The target was a Methylococcales coenzyme Q-binding protein COQ10 START domain-containing protein, possibly a single domain of it: MSSFHKQVTVHYTADQMYELVNDINAYSTFIPLCVSSEVHEQDHKLRATIKIAKGKIGFGFTTVNTMEKGRSITMNLENGPFKTLKGVWQFNPLGTEECIISLHFDFDFSNKLLGVALGGLFKQLCDSMVESFRKQAAVRYG

The starting design was a 64-residue minibinder: DFSEAIIKIADGLEELFEENGLGEDDEDELDEFMVRQLKNMGFDEEDIEEIVEFFREALKELFQ

The site combined a largely hydrophobic target helix (Lys112 to Leu118), the preceding Asn111, a loop and strand (Lys56 to Phe59), and Pro81. On binder helix 1, Ser3, Ile6 and Ile7 met target Phe59, Leu118 and Pro81, respectively, while Asp11 and Glu14 hydrogen-bonded to target Asn111. Binder Ala10 and Leu13 joined Phe55, Leu59 and Leu62 of helix 3 around target Leu113. Also on helix 3, Phe54 and Ala58 covered target Ala117, and Asp47 and Glu50 formed salt bridges with target Lys56.

All structures and binding effects were computed, and none was measured experimentally. Each mutant was made from, and compared with, the current lead, initially the starting design. All mutations were in the binder.

With Ser3 to Tyr, Ile6 to Val, Phe54 to Tyr and Ala58 to Tyr, the mutant was predicted to rank far below the current lead. No reliable binding arrangement emerged. Rings replacing the small Ser3 and Ala58 may have crowded target Phe59 and Ala117.

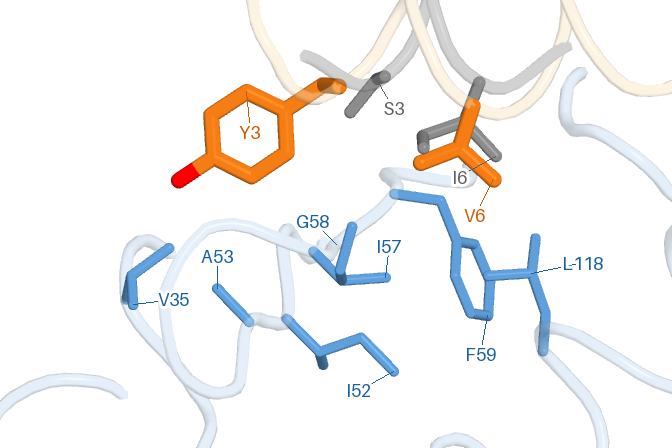
Ser3 to Tyr and Ile6 to Val near target Ile57, Phe59 and Leu118, with old side chains gray, new ones orange and target residues blue. In every panel, a dashed line is a polar contact in that particular model; the description keeps to bonds found in a majority of the models.

The Phe55 to Asn and Ala58 to Pro mutant was expected to bind much less strongly, and its placement was uncertain. The original residues had contacted target Leu113 and Ala117. Proline lacks a backbone hydrogen-bond donor and may have distorted helix 3, while asparagine offered little to a nonpolar surface.

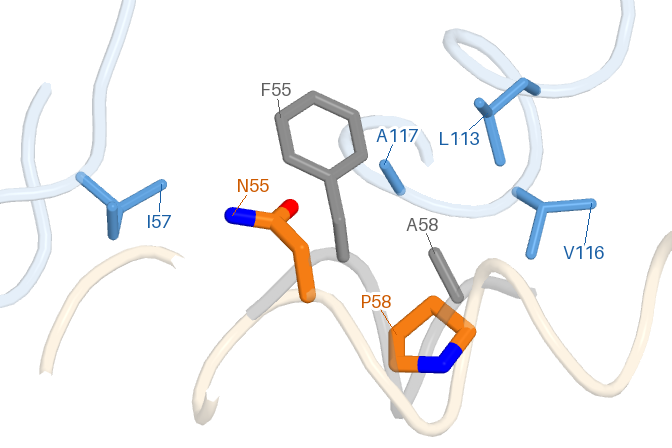
Ala58 to Pro and Phe55 to Asn, overlaid on the earlier design's pose, with target Leu113 and Ala117.

For Glu50 to Ser with Leu62 to Lys, the computed verdict was a large destabilization of binding. Ser50 lost the salt bridge and nearly all packing with target Lys56. Leu62 had rested against target Lys112 and Leu113, whereas Lys62 only grazed Leu113 and Val116. Helix 3 thus appeared to loosen at both ends of the site.

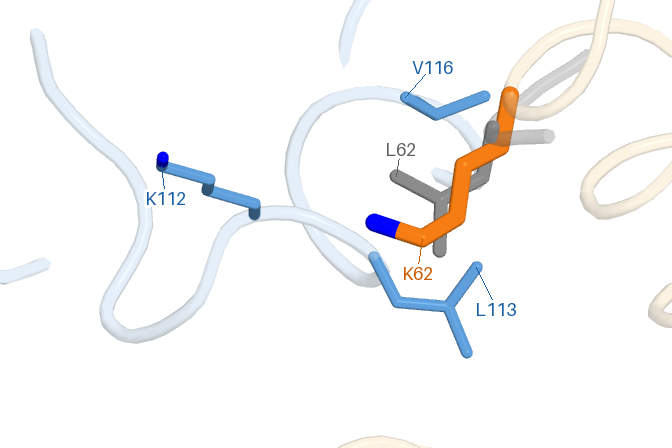
Leu62 to Lys beside target Lys112, Leu113 and Val116.

Ser3 to Val, Ile7 to Val, Phe54 to Asp and Phe55 to Asn were evaluated together, and predicted binding was far weaker. The complex could not be modelled with confidence. Asp54 put a charge where a ring had covered target Ile57 and Ala117, and burying it would probably have been costly.

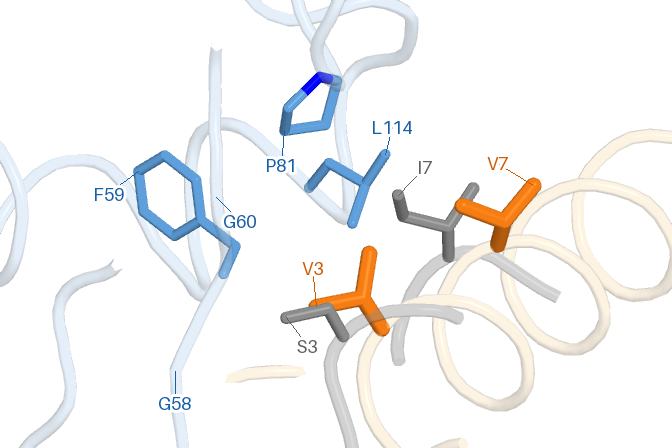
Ser3 to Val and Ile7 to Val, overlaid on the earlier design's pose, with target Phe59, Pro81 and Leu114.

With Asp1 to Ser, Ile7 to Lys, Phe55 to Lys and Leu59 to Trp, predicted binding fell far below that of the current lead. No dependable pose was found. The lysines brought charge to positions facing target Pro81 and Leu113, plausibly a poor match for these nonpolar partners.

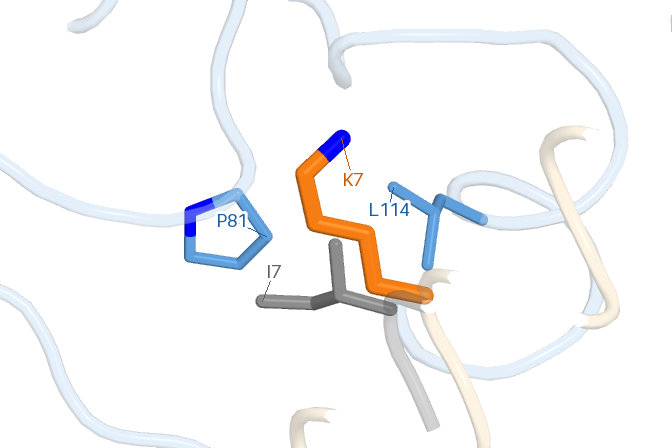
Ile7 to Lys beside target Pro81 and Leu114.

The mutant combining Phe2 to Trp, Phe54 to Tyr, Ala58 to Leu and Leu59 to Asn was predicted to bind much less strongly. Trp2 gained a backbone hydrogen bond with target Lys56, and Leu58 reached target Leu113 and Val116. However, positions 2 and 54 lost target Ile57 and Ala117, respectively, and Asn59 scarcely met target Leu113. Binder Ile6 also left target Leu118, and Asp47 lost its salt bridge, suggesting that local gains came at the expense of the overall fit.

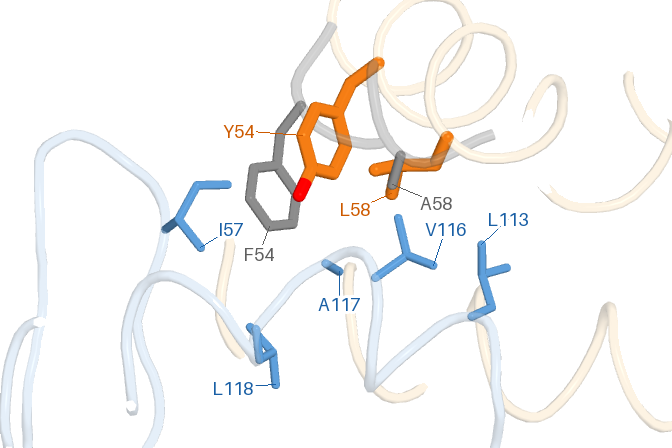
Ala58 to Leu and Phe54 to Tyr with target Ile57, Leu113, Val116 and Ala117.

The combination of Ala10 to Met, Phe55 to Tyr, Leu59 to Phe and Glu61 to Trp was computed to be strongly destabilizing for binding. Its new contacts could not be assigned. Three of these positions had surrounded target Leu113, and enlarging them together may have filled the space it occupied.

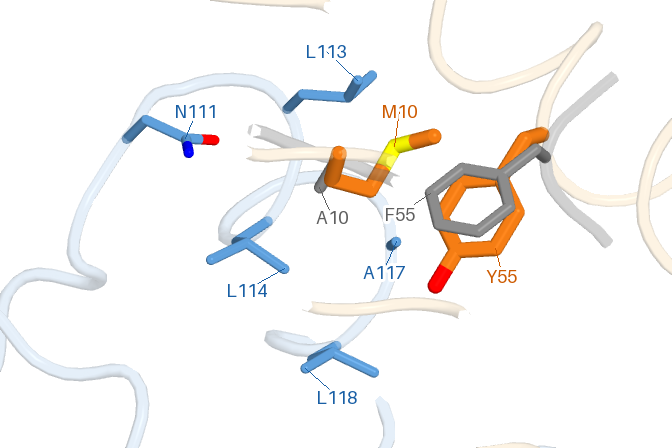
Ala10 to Met and Phe55 to Tyr with target Leu113, Leu114 and Ala117.

Evaluation of Phe2 to Val with Ala58 to Gln predicted far weaker binding than for the current lead. Val2 still met target Lys56 but no longer reached Ile57, while Gln58 stayed against target Ala117. Reduced hydrophobic cover and a polar amide beside a methyl group could both have contributed.

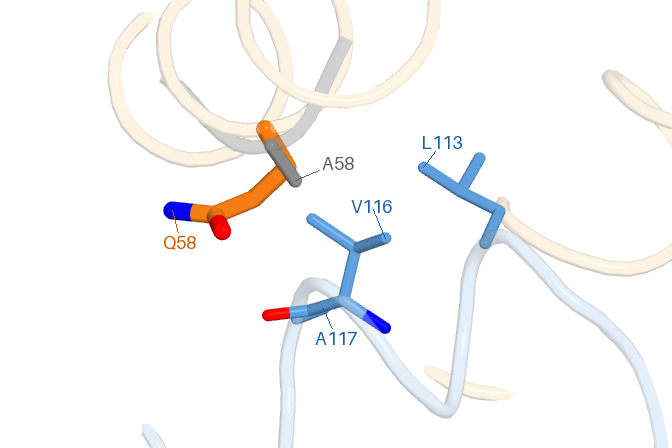
Ala58 to Gln beside target Leu113, Val116 and Ala117.

With Ile6 to Glu, Asp11 to Thr, Ile51 to Trp and Glu61 to Ile, the mutant was expected to rank far below the current lead. Its position on the target was unresolved. Glu6 introduced a carboxylate opposite target Leu118, and Trp51 added bulk where there had been no persistent target contact; either might have disturbed the fit.

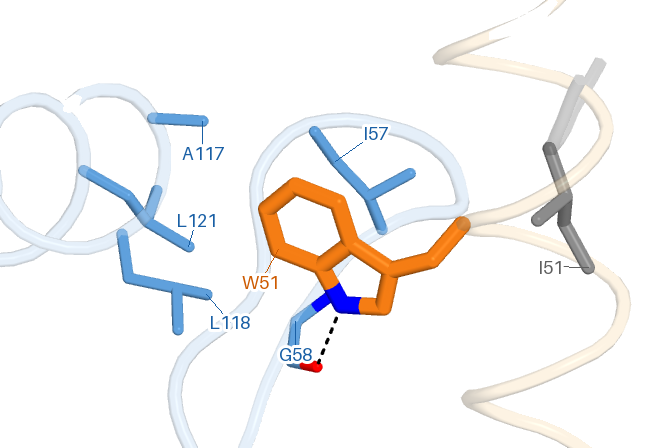
Ile51 to Trp with target Ile57, Ala117 and Leu118.

The Ala10 to Ile and Ile51 to Leu mutant was modelled as binding much less strongly. Ile10 retained contact with target Leu113 and Leu114, and Leu51 merely brushed target Ile57. Binder Asp11 lost its hydrogen bond to target Asn111, and binder Phe55 lost target Leu113, as though the bulkier residue 10 had wedged the surfaces apart.

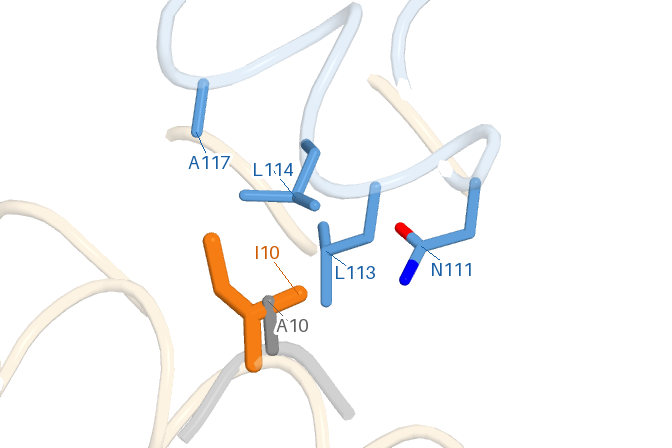
Ala10 to Ile beside target Asn111, Leu113 and Leu114.

For Ala10 to Asp, Asp11 to Phe, Glu14 to Asp and Glu61 to Asp, the predicted effect on binding was severely destabilizing. No trustworthy complex was obtained. Asp10 would have faced two target leucines with a charge, and the Phe11 side chain could not hydrogen-bond to target Asn111.

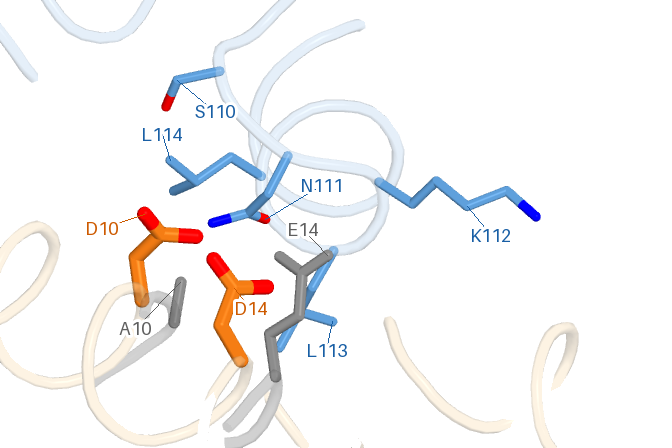
Ala10 to Asp and Glu14 to Asp, overlaid on the earlier design's pose, with target Asn111, Leu113 and Leu114.

Ile51 to Leu was evaluated with Phe54 to Leu, and computed binding was weaker than for the current lead. Leu54 kept target Ile57 and Ala117 as partners, Leu51 lightly touched the same Ile57, and binder Ala58 gained target Val116. These contacts did not explain the decline, although leucine may have covered the patch less fully than a ring.

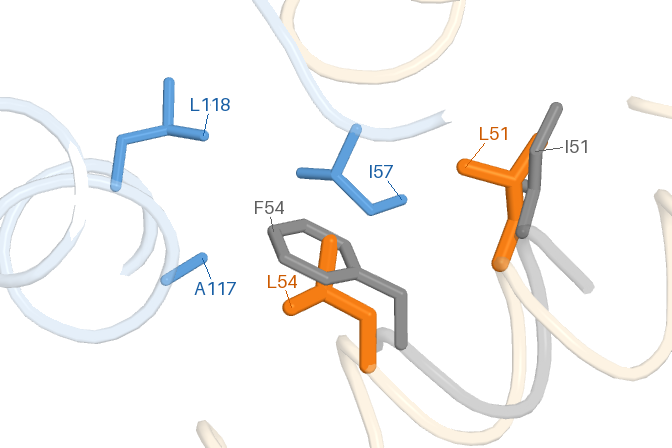
Phe54 to Leu and Ile51 to Leu with target Ile57, Ala117 and Leu118.

With Asp11 to Asn and Glu14 to Ser, the mutant was predicted to rank above the current lead. Asn11 preserved the hydrogen bond to target Asn111, while Ser14 lay against that residue without the bond Glu14 had made. Neutral groups generally shed water more cheaply than carboxylates, which may have suited this uncharged partner. The mutations were not tested separately, and both were carried forward into the new lead.

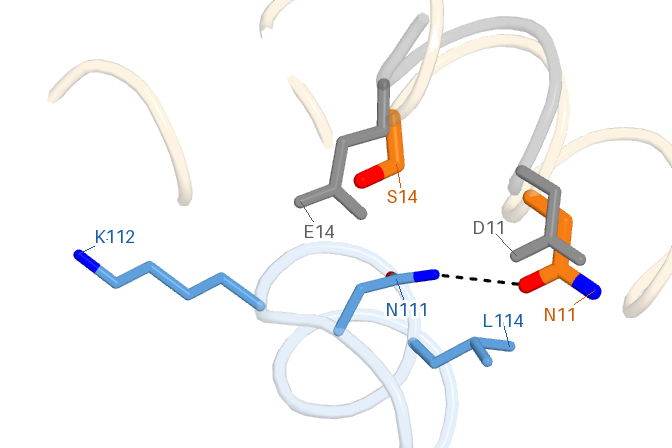
Asp11 to Asn and Glu14 to Ser with target Asn111, Lys112 and Leu114.

The Ile6 to Asn and Phe55 to Trp mutant was expected to bind less strongly than the current lead. Asn6 exchanged target Leu118 for contact with Ile57 and a hydrogen bond to the Lys56 backbone, and Trp55 reached target Ala117 as well as Leu113. Binder Ser3 and Ile7 gained target Phe59, and binder Asp47 packed against target Lys56. However, the lead's hydrogen bonds from Phe2 and Ser3 to the target backbone at Lys56 and Gly58 disappeared, as did contact between binder Ala10 and target Leu113. These losses may have outweighed the gains.

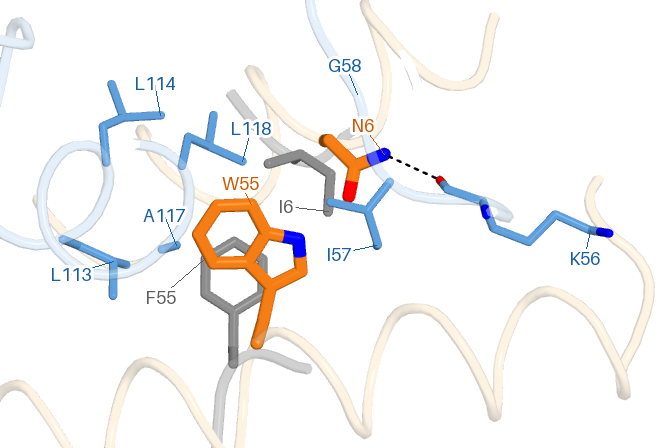
Ile6 to Asn and Phe55 to Trp with target Lys56, Ile57, Leu113 and Ala117.

For Ser3 to Ile with Ile6 to His, the computed verdict was destabilization of binding. Ile3 touched target Gly58 but lacked the hydroxyl to bond with its backbone, and His6 shifted from target Leu118 to Ile57. Binder Phe2 lost its backbone hydrogen bond, and binder Ala58 lost target Ala117. The result again suggested value in polar pairing along the target strand.

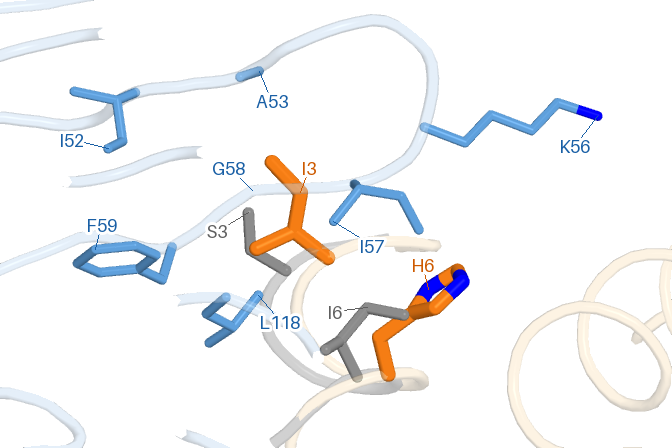
Ser3 to Ile and Ile6 to His with target Ile57, Gly58 and Leu118.

Evaluation of Phe2 to Tyr, Ile6 to Leu, Ile7 to Arg and Asp47 to Ile predicted far weaker binding. Both hydrogen bonds to the target backbone were lost, Leu6 moved from target Leu118 to Ile57, Arg7 left target Pro81, and Ile47 could not form a salt bridge. Binder Ser14 also lost target Asn111, although binder Ser3 gained target Phe59. The losses were too widespread to assign to one mutation.

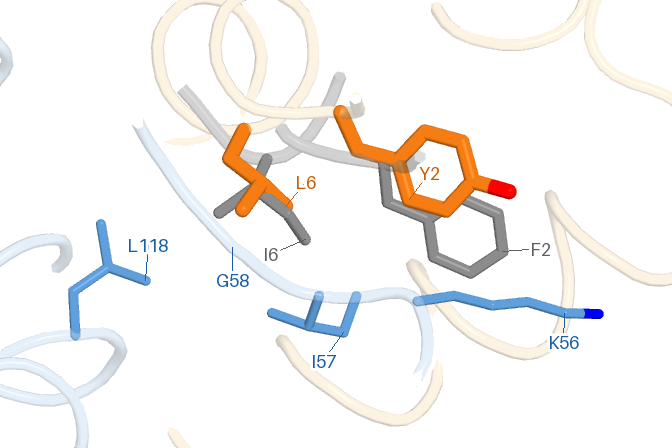
Ile6 to Leu and Phe2 to Tyr with target Lys56, Ile57 and Leu118.

With Ile9 to Val, Ser14 to Glu, Leu22 to Asp and Lys60 to Glu, modelled binding ranked far below that of the current lead. Glu14 still lay against target Asn111, the other three positions had no lasting target contact before or after, and binder Leu62 lost target Lys112. The contacts hardly accounted for so large a drop. Added negative charge or poorer internal packing may have unsettled an already acidic binder.

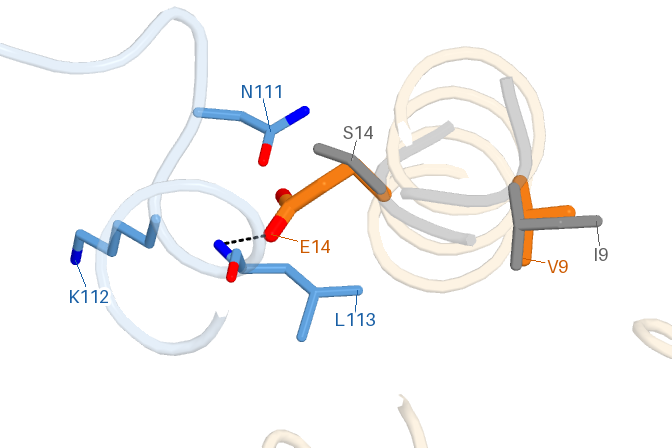
Ser14 to Glu and Ile9 to Val with target Asn111, Lys112 and Leu113.

The mutant combining Asn20 to Tyr, Glu32 to Ala, Glu50 to Phe and Phe55 to Leu was predicted to bind more strongly. Phe50 gave up the salt bridge but packed against both target Lys56 and Ile57. Leu55 no longer held target Leu113, and positions 20 and 32 remained without regular target partners. Binder Asp47 also lost its salt bridge, and binder Ile6 lost target Leu118. A ring covering the lysine's hydrocarbon stem and the adjacent isoleucine may have compensated, although its effect was not isolated. All four mutations were carried forward.

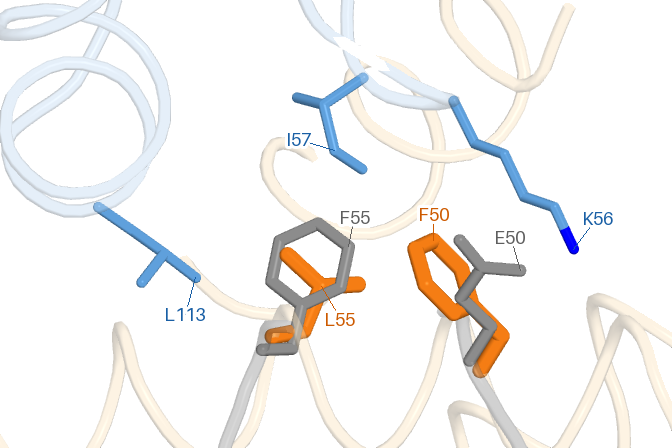
Glu50 to Phe and Phe55 to Leu with target Lys56, Ile57 and Leu113.

The pairing of Ile7 to Met with Ala10 to Leu was computed to be strongly destabilizing for binding. Both positions kept their partners, Met7 added target Leu118, Leu10 added target Ala117, and binder Asp47 regained its salt bridge. The contacts therefore offered no explanation, though crowding at position 10 would agree with the other substitutions there.

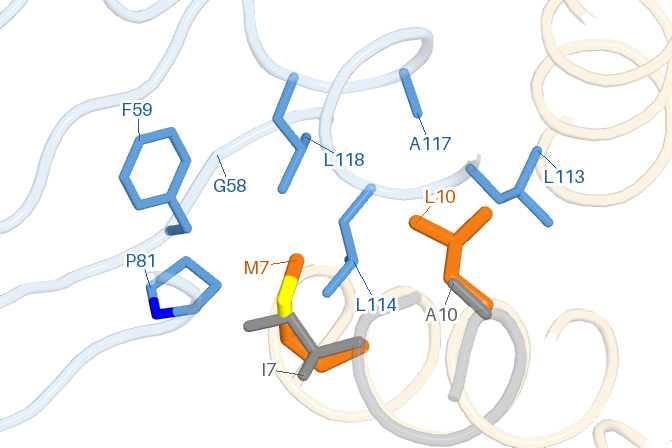
Ile7 to Met and Ala10 to Leu with target Pro81, Leu113, Leu114, Ala117 and Leu118.

The best design overall carried Asp11 to Asn, Glu14 to Ser, Asn20 to Tyr, Glu32 to Ala, Glu50 to Phe and Phe55 to Leu. It had a confidently modelled interface and was predicted to bind better than the starting design: DFSEAIIKIANGLSELFEEYGLGEDDEDELDAFMVRQLKNMGFDEEDIEFIVEFLREALKELFQ

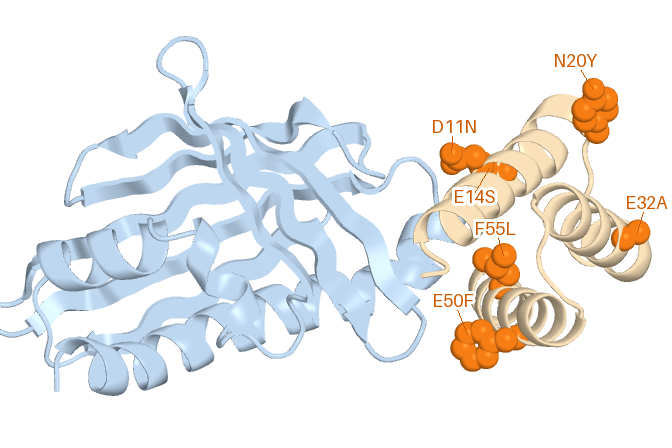
The final complex, with the target pale blue, the binder pale orange and side chains differing from the start shown as orange spheres.

The predictions favored a close hydrophobic fit around target Leu113, supplied by binder Ala10, Leu13, Leu59 and Leu62, with binder Ile7 covering target Pro81 and Leu114. Alanine was preferred at binder positions 10 and 58, against the target helix: every replacement accompanied a large predicted loss, though always alongside other mutations. Over target Lys56 and Ile57, the favored binder residues were the aromatic Phe2, Phe50 and Phe54 and the aliphatic Ile6. Neither a ring at binder position 55 nor salt bridges to target Lys56 were required.

At the edges, the predictions favored neutral polar side chains, with binder Ser3 hydrogen-bonding to the target backbone at Gly58 and Phe59, and binder Asn11 and Ser14 meeting target Asn111. They argued against enlarging the two interface alanines, placing proline in helix 3, or putting charged or polar groups at the hydrophobic contact positions. Additional contacts alone were not a reliable sign of better predicted binding.